Nanobody mutations at the interface with a MoaB/Mog domain-containing protein

Target, a MoaB/Mog domain-containing protein from Atribacteria bacterium: MKAEIISIGSEILRGQIVDTNANFIAQKLTELSIDLNYISAVGDNQKMLLSLFKKAFNRSDLIITTGGLGPTEDDITYQIIARALNLKLIKYPEAEENLKKFLNKIKIKVSLSNLKQVYLPEGAKIIINQYGTAPAMILEKDNKIICSFPGVPHEMKNLIEENLIPYLKEKFPPSMIKKSKTLKITGLGESSVNELIRNYINKQTNFSFGIYANPEGRLA

Starting nanobody, numbered sequentially like the target: QLQLVESGGGLVQPGGSLRLSCAASGFTFSYSYMAWVRQPHGKGLEYIAQISALGRNIYYSDSVKGRFTISRDNAKNTLYLQMNSLKPEDTAMYYCAKSSIFSYRNIEYKGQGTQVTVSS

A model of the two together, with the target as the first chain:
Amino acid sequence: MKAEIISIGSEILRGQIVDTNANFIAQKLTELSIDLNYISAVGDNQKMLLSLFKKAFNRSDLIITTGGLGPTEDDITYQIIARALNLKLIKYPEAEENLKKFLNKIKIKVSLSNLKQVYLPEGAKIIINQYGTAPAMILEKDNKIICSFPGVPHEMKNLIEENLIPYLKEKFPPSMIKKSKTLKITGLGESSVNELIRNYINKQTNFSFGIYANPEGRLA
Amino acid sequence: QLQLVESGGGLVQPGGSLRLSCAASGFTFSYSYMAWVRQPHGKGLEYIAQISALGRNIYYSDSVKGRFTISRDNAKNTLYLQMNSLKPEDTAMYYCAKSSIFSYRNIEYKGQGTQVTVSS
């Protein structure tokens, strides 16, 4: 299973913030033994996001986006995903109910800009965000999985840990999860290590092996 | 086989407390949202509490909020409901349920239940 992360926000491209969201998601995917092949950052540009998302959809099985779910005109993530996949944006009553409850709890009036946040691609499975106004989603289409999360780290981390991880574990049971061990070897070069273990590697069918050279002269 | 076994029900006086437990097996408990639902005699099911897989996101119905506490122990595959300040209207069959992560009010599977009766 090949995964890709798309971080959406001009603040990331301008270096105004460190993209800790992609780092956190990458760590969680590694714990699940899911192959993460790409991490990309893109601004709030419709053409660039559309182009990047289409490439990701063609090359990856699991696409995870963060950001672009807020109430502003620059928040375009759901619009672009729907456009890329020829899906309608539809209003989800559960998302609207939660948005109103959340804003009322923090004593903020619901705005027309907030109401755009409850329109998501047709066919999406909605994930309620208890820490913010923007719902997350999981969308299954053409044997691919598209997941979208808010850009605020606190909101994103909760939704990943409480929703995405359980979903992935249930959909891809432990028998499909890779296990790995790392052996640290000193005093030998990478080719020498490969020669020593070649017969063992060739006898194994359910394992894969990696040899990494450490710049300090140690293998990891 | 998926199995949810409730326990801890009984007869209690108004104002009293009970703690319900639910032992889960046949599925990975720590991946699942869990819930308590209840059914008063001759009435429909009421969804009263839900807890997320790691326990950080919790829902209560208005009828029990402030009086009941849902909790889970993922190491023991056990769901709990601490019921305080019990009222006669809390009298019902109480069910442990496996719930959907996409809807806090769906029931994917429920147990056979444990009776709670609040009466003088």
């Amino acid at each position: 299973m090949k995964a890709e992360i798309i971080s959406i926000g001009s603040e990331i491209l301008r270096g105004q913030i460190v993209d800790t969201n992609a780092n956190f998601i990458a760590q969680k995917l590694t714990e699940l033994s899911i192959d993460l092949n790409y991490i990309s950052a893109v601004g709030d540009n419709q053409k660039m996001l559309l182009s990047l998302f289409k490439k990701a959809f063609n090359r990856s099985d699991l696409i995870i986006t963060t950001g672009g779910l807020g109430p502003t005109e620059d928040d375009i993530t759901y619009q672009i995903i729907a456009r890329a996949l020829n899906l309608k944006l539809i209003k989800y009553p559960e998302a609207e109910e939660n948005l109103k409850k959340f804003l009322n709890k923090i004593k903020i009036k619901v705005s027309l800009s907030n109401l755009k946040q409850v329109y998501l691609p047709e066919g999406a499975k909605i994930i309620i965000n208890q820490y913010g106004t923007a719902p997350a989603m999981i969308l299954e289409k053409d044997n691919k999985i598209i997941c979208s999360f808010p850009g605020v780290p606190h909101e994103m981390k909760n939704l990943i840990e409480e929703n995405l991880i359980p979903y992935l574990k249930e959909k891809f049971p432990p028998s499909m999860i890779k296990k790995s061990k790392t052996l640290k070897i000193t005093g030998l070069g990478e080719s020498s290590v490969n020669e020593l273990i070649r017969n063992y590697i060739n006898k194994q069918t359910n394992f894969s092996f990696g040899i990494y050279a450490n710049p300090e002269g140690r293998l990891a | 086989q998926l199995q949810l076994v409730e326990s801890g029900g009984g007869l209690v006086q108004p104002g009293g407390s009970l703690r319900l437990s639910c032992a889960a097996s046949g599925f990975t408990f720590s991946y699942s949202y869990m819930a308590w639902v209840r059914q008063p005699h001759g009435k429909g099911l009421e969804y009263i509490a839900q807890i997320s897989a790691l326990g950080r996101n919790i829902y209560y119905s208005d009828s029990v909020k402030g009086r009941f506490t849902i909790s889970r122990d993922n190491a023991k595959n056990t769901l709990y409901l601490q019921m305080n300040s019990l009222k006669p209207e809390d009298t019902a069959m109480y069910y442990c349920a496996k719930s959907s992560i996409f809807s806090y009010r769906n029931i994917e599977y429920k147990g056979q239940g444990t009776q709670v009766t609040v009466s003088s």

All structures and binding outcomes here are computed predictions, not measurements.

1. What does S103G do to the starting binder? It is predicted to strengthen binding. Serine has no stable contact, whereas glycine forms a backbone-to-backbone hydrogen bond with I126, in a target strand. Removing the side chain probably lets the main chain approach that strand. This mutant becomes the template, the best design so far, on which further mutations are made and judged.

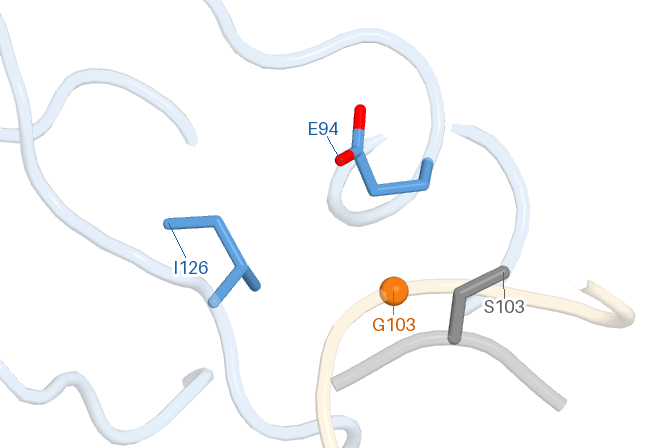
S103G near target E94 and I126, with the old side chain gray, the new one orange and target residues blue. Dashes in these pictures mark polar contacts in a single prediction; the description keeps to bonds found in a majority of the models.

2. What if the same position takes a leucine, G103L? The mutant comes out behind in the prediction, so glycine stays. The backbone bond to target I126 disappears, and leucine finds no lasting contact in return. Room for the backbone seems to matter more here than hydrophobic surface.

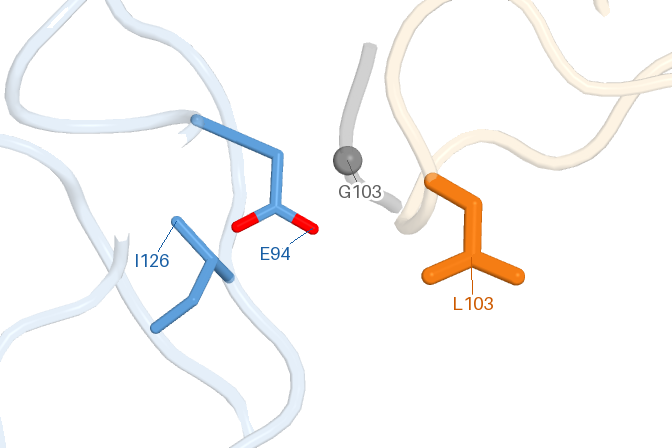
G103L beside target E94 and I126.

3. How does Y31R fare? It is computed to be strongly unfavorable. Tyrosine rests against P166, K169 and E170 in a helical part of the target, but with arginine the model cannot place the binder reliably. Positive charge near K169 may be the trouble, though no dependable contacts are available to confirm it.

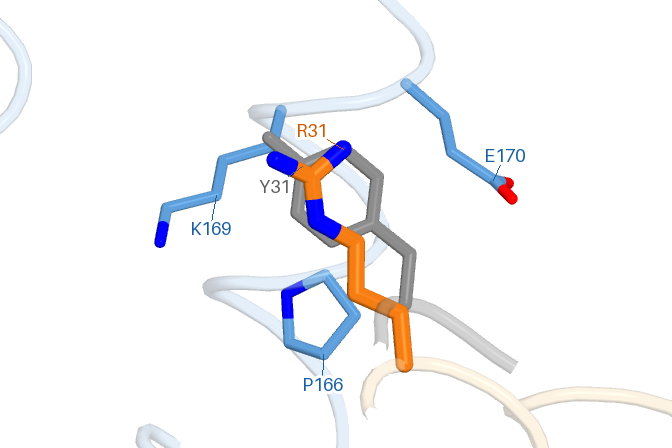
Y31R with target P166, K169 and E170.

4. What follows from Y33N? Binding is predicted to weaken. Tyrosine both lies against target N163 and hydrogen-bonds to it, while asparagine only grazes target E162. Binder N57 also loses its bond to target N158. Asparagine is polar, but apparently too short to do tyrosine's job.

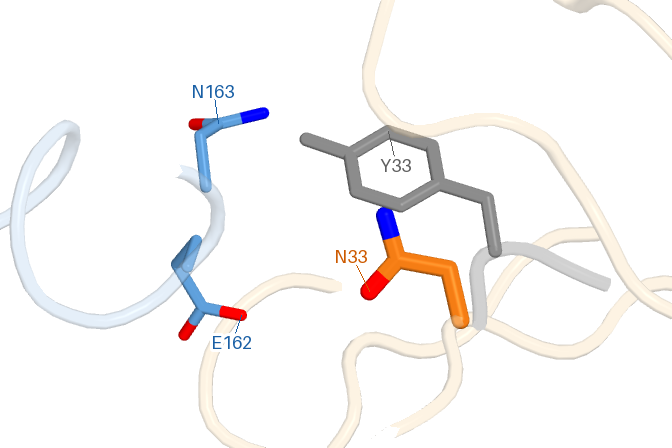
Y33N near target E162 and N163.

5. How does the binder respond to L54K? It is far less likely to bind, by the model. Leucine sits against target E161 and E162; lysine keeps the packing and backbone hydrogen bond with E162, but loses E161 and forms no salt bridge. Glutamates have nonpolar stems as well as charged tips, and leucine may be making use of those stems.

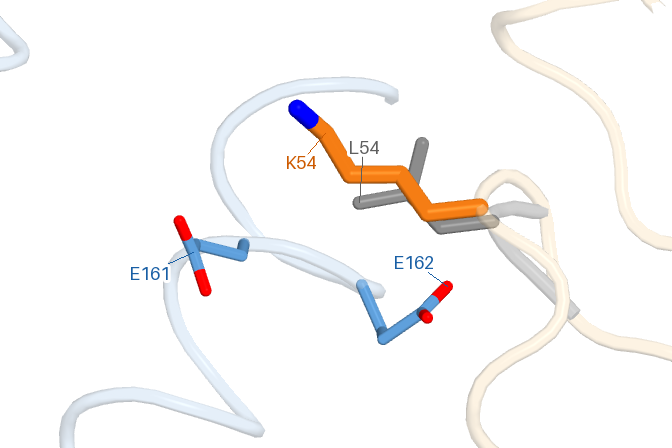
L54K beside target E161 and E162.

6. What about two mutations together, Y31K/Y104I? The pair falls far behind in the prediction. In the template, Y31 touches target P166, K169 and E170, and Y104 touches target E97 and I128. The mutant has no trustworthy placement. A positive residue at 31 recalls Y31R, but either mutation could be responsible.

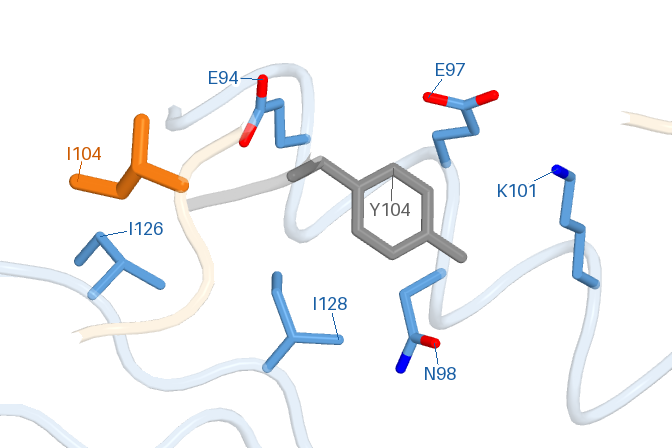
Y104I among target E94, E97, K101 and I128.

7. What does F102L change? It is predicted to weaken binding greatly. Phenylalanine spans target strand residues K125, I127 and I138 and reaches helical Y167, whereas leucine holds only K125 and I138. Both side chains are hydrophobic, so the difference probably lies in how much of this patch each can cover.

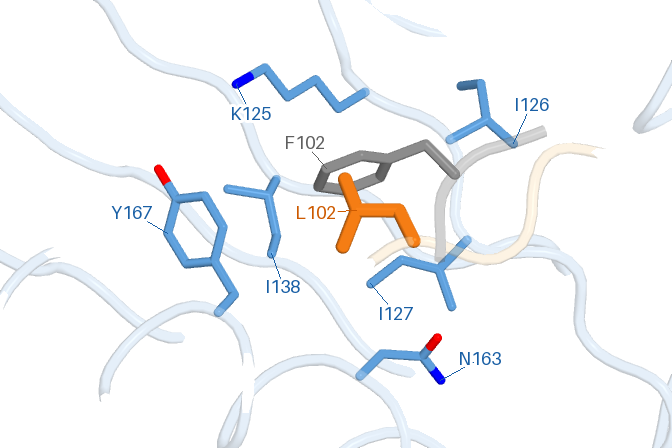
F102L with target K125, I127, I138 and Y167.

8. And what does leucine do in Y31L? This mutation is computed to be favorable and joins the template. Leucine keeps tyrosine's contacts with target P166 and K169 while giving up E170. Binder I101 gains a backbone hydrogen bond to target N163 and packing against Y167. A compact nonpolar group may suit the proline ring and lysine stem while letting the neighboring loop settle.

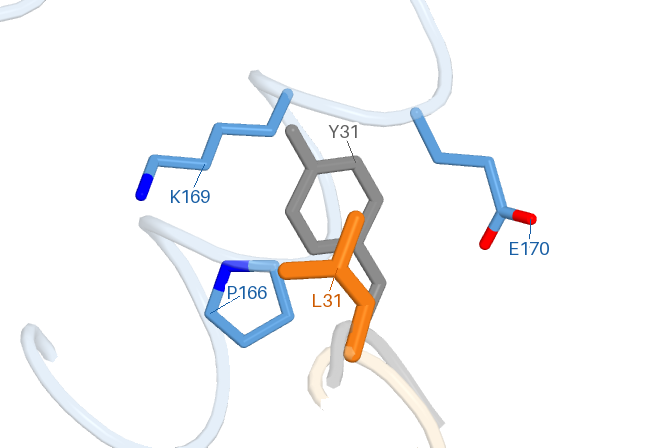
Y31L beside target P166, K169 and E170.

9. Where does I101F leave the binder? Far behind the template in the prediction. Isoleucine leans on target Y167 and bonds through its backbone to N163, but with phenylalanine the model finds no convincing arrangement of the complex. The ring may be too bulky for this space.

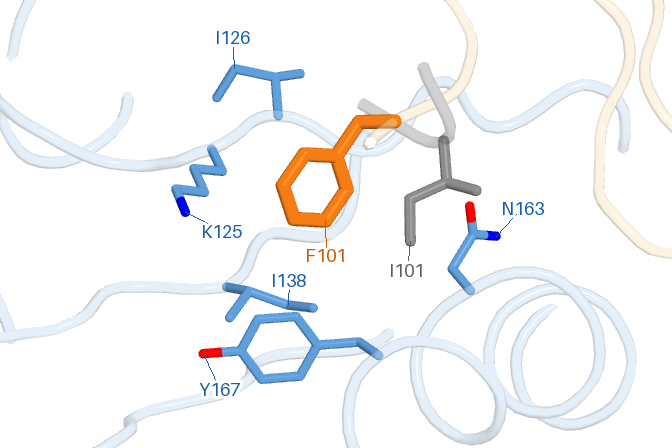
I101F near target I138, N163 and Y167.

10. How does methionine compare in F102M? The mutant is less likely to bind, by the model. Methionine reaches the same target residues as phenylalanine, K125, I127, I138 and Y167, and adds a main-chain bond with I128. However, binder G103 loses its bond with target I126. The flat, rigid ring may fill the patch better and hold the loop in a better position.

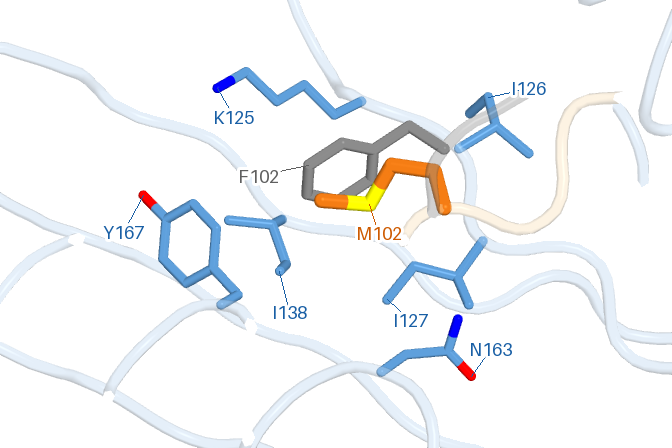
F102M among target K125, I127, I138 and Y167.

11. What happens with Y33H? Predicted binding is essentially unchanged, and the template keeps tyrosine. Histidine preserves the hydrogen bond to target N163 and adds one to the backbone of E162, while binder I101 loses its backbone bond to N163. Unlike asparagine, either polar ring seems long enough to reach its partner.

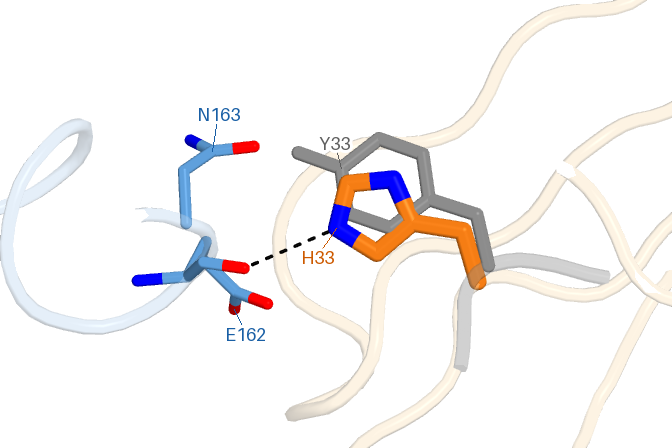
Y33H with target E162 and N163.

12. What is the effect of Y104L? It is computed to be unfavorable. Leucine retains tyrosine's packing against target E94 and I128, but loses E97 and the hydrogen bonds to target E97 and K101. Binder R105 gains a salt bridge to E97 and F102 a backbone bond to I128, yet G103 lets go of target I126. As with F102M, this shift in backbone pairing may contribute to the cost.

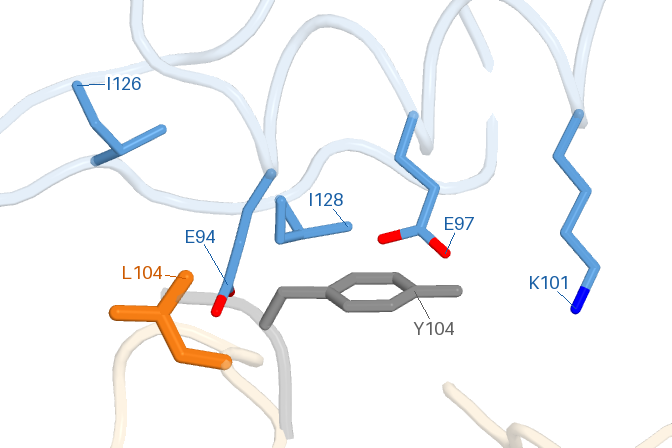
Y104L near target E94, E97, K101 and I128.

13. How does A53P/Y104R turn out? It comes out ahead in the prediction and becomes the template. Proline trades alanine's backbone hydrogen bond to target E162 for packing against E162 and P166. Arginine replaces tyrosine's contacts with a backbone hydrogen bond to target E94, and binder R105 forms a salt bridge with E97. Added packing and positive charge near an acidic helix could both help, but neither mutation is tested alone.

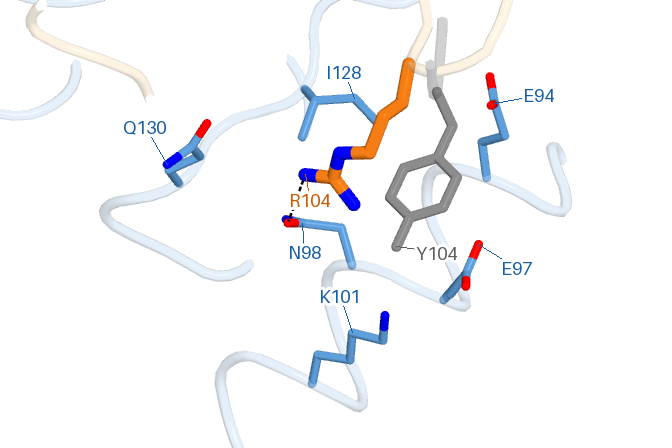
Y104R beside target E94, E97, K101 and I128.

14. What comes of L54D/R104S? Binding is predicted to weaken sharply. The template contacts target E161 and E162 through L54 and target E94 through R104, whereas the mutant's position is too uncertain to assign contacts. Aspartate could be repelled by the glutamates, but its effect cannot be separated from serine's.

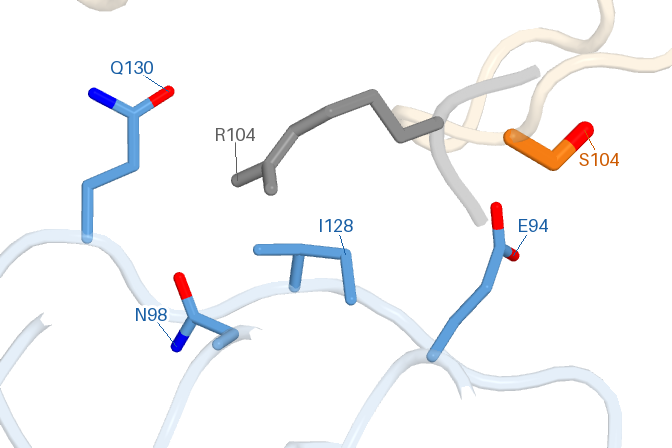
R104S, laid onto the earlier design's pose, with target E94, N98, I128 and Q130.

15. What does the model make of N57L? It computes the mutation to be highly unfavorable. Asparagine's hydrogen bond to target N158 gives way to leucine packing against Q130, Y131 and E162, and binder G103 loses its bond to target I126. In these largely polar surroundings, extra nonpolar contact seems a poor substitute for a hydrogen bond.

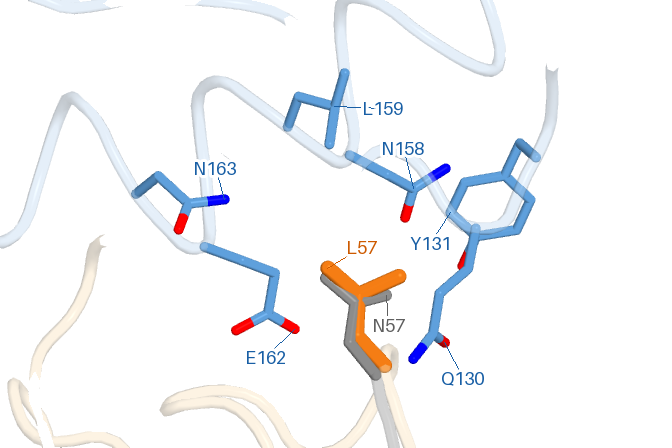
N57L among target Q130, Y131, N158 and E162.

16. Suppose the mutation is F102R: what then? The binder is much less likely to bind, by the model. Arginine leaves phenylalanine's patch of target K125, I127, I138 and Y167 for I128 and Q130. Binder I101, G103 and R105 also lose contacts. A charge probably fits this mostly hydrophobic patch badly, unsettling the surrounding loop.

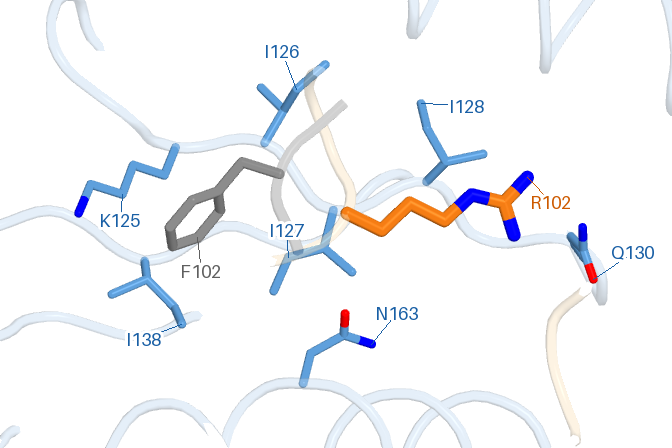
F102R with target K125, I127, I128, Q130 and I138.

17. Where does I101T/R104H stand? It is behind in the prediction, and the template stays. Threonine loses isoleucine's contact with target Y167 and finds no steady replacement. Histidine exchanges arginine's backbone bond to target E94 for packing against E94 and I126, and bonds to the I126 backbone while binder G103 ceases to. Lost hydrophobic packing or altered backbone pairing could explain the result; neither mutation can be singled out.

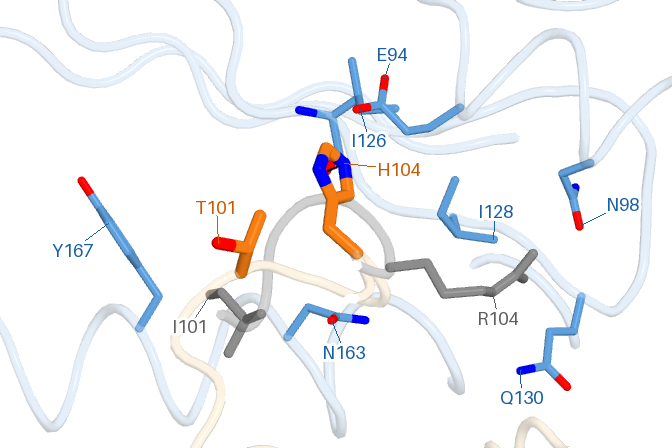
I101T/R104H near target E94, I126, N163 and Y167.

The best design of the series carries Y31L/A53P/S103G/Y104R. It has a confidently modelled interface and comes out far ahead of the starting nanobody in the prediction.

Its sequence: QLQLVESGGGLVQPGGSLRLSCAASGFTFSLSYMAWVRQPHGKGLEYIAQISPLGRNIYYSDSVKGRFTISRDNAKNTLYLQMNSLKPEDTAMYYCAKSSIFGRRNIEYKGQGTQVTVSS

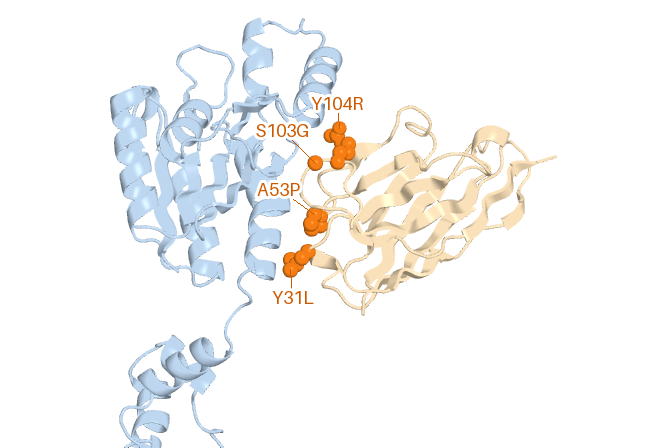
The final complex, with the target pale blue, the binder pale orange and side chains that differ from the start as orange spheres.

What, then, does this target want from a binder? Along the target's strands, the predictions favor phenylalanine at binder position 102, covering K125, I127, I138 and nearby Y167. They favor isoleucine at 101 against target Y167, and glycine at 103 for backbone pairing with target I126. In the best design, binder R104 and R105 meet the target's acidic E94 and E97, although R104 is supported only together with P53.

Along the target's helical stretch from N158 to E170, the predictions favor leucine at binder positions 31 and 54, a hydrogen-bonding ring at 33 for target N163, and asparagine at 57 for target N158. They disfavor positive charge at 31, 54 or 102, leucine or methionine in place of the ring at 102, phenylalanine at 101, a short amide at 33, and leucine at 57, 103 or 104.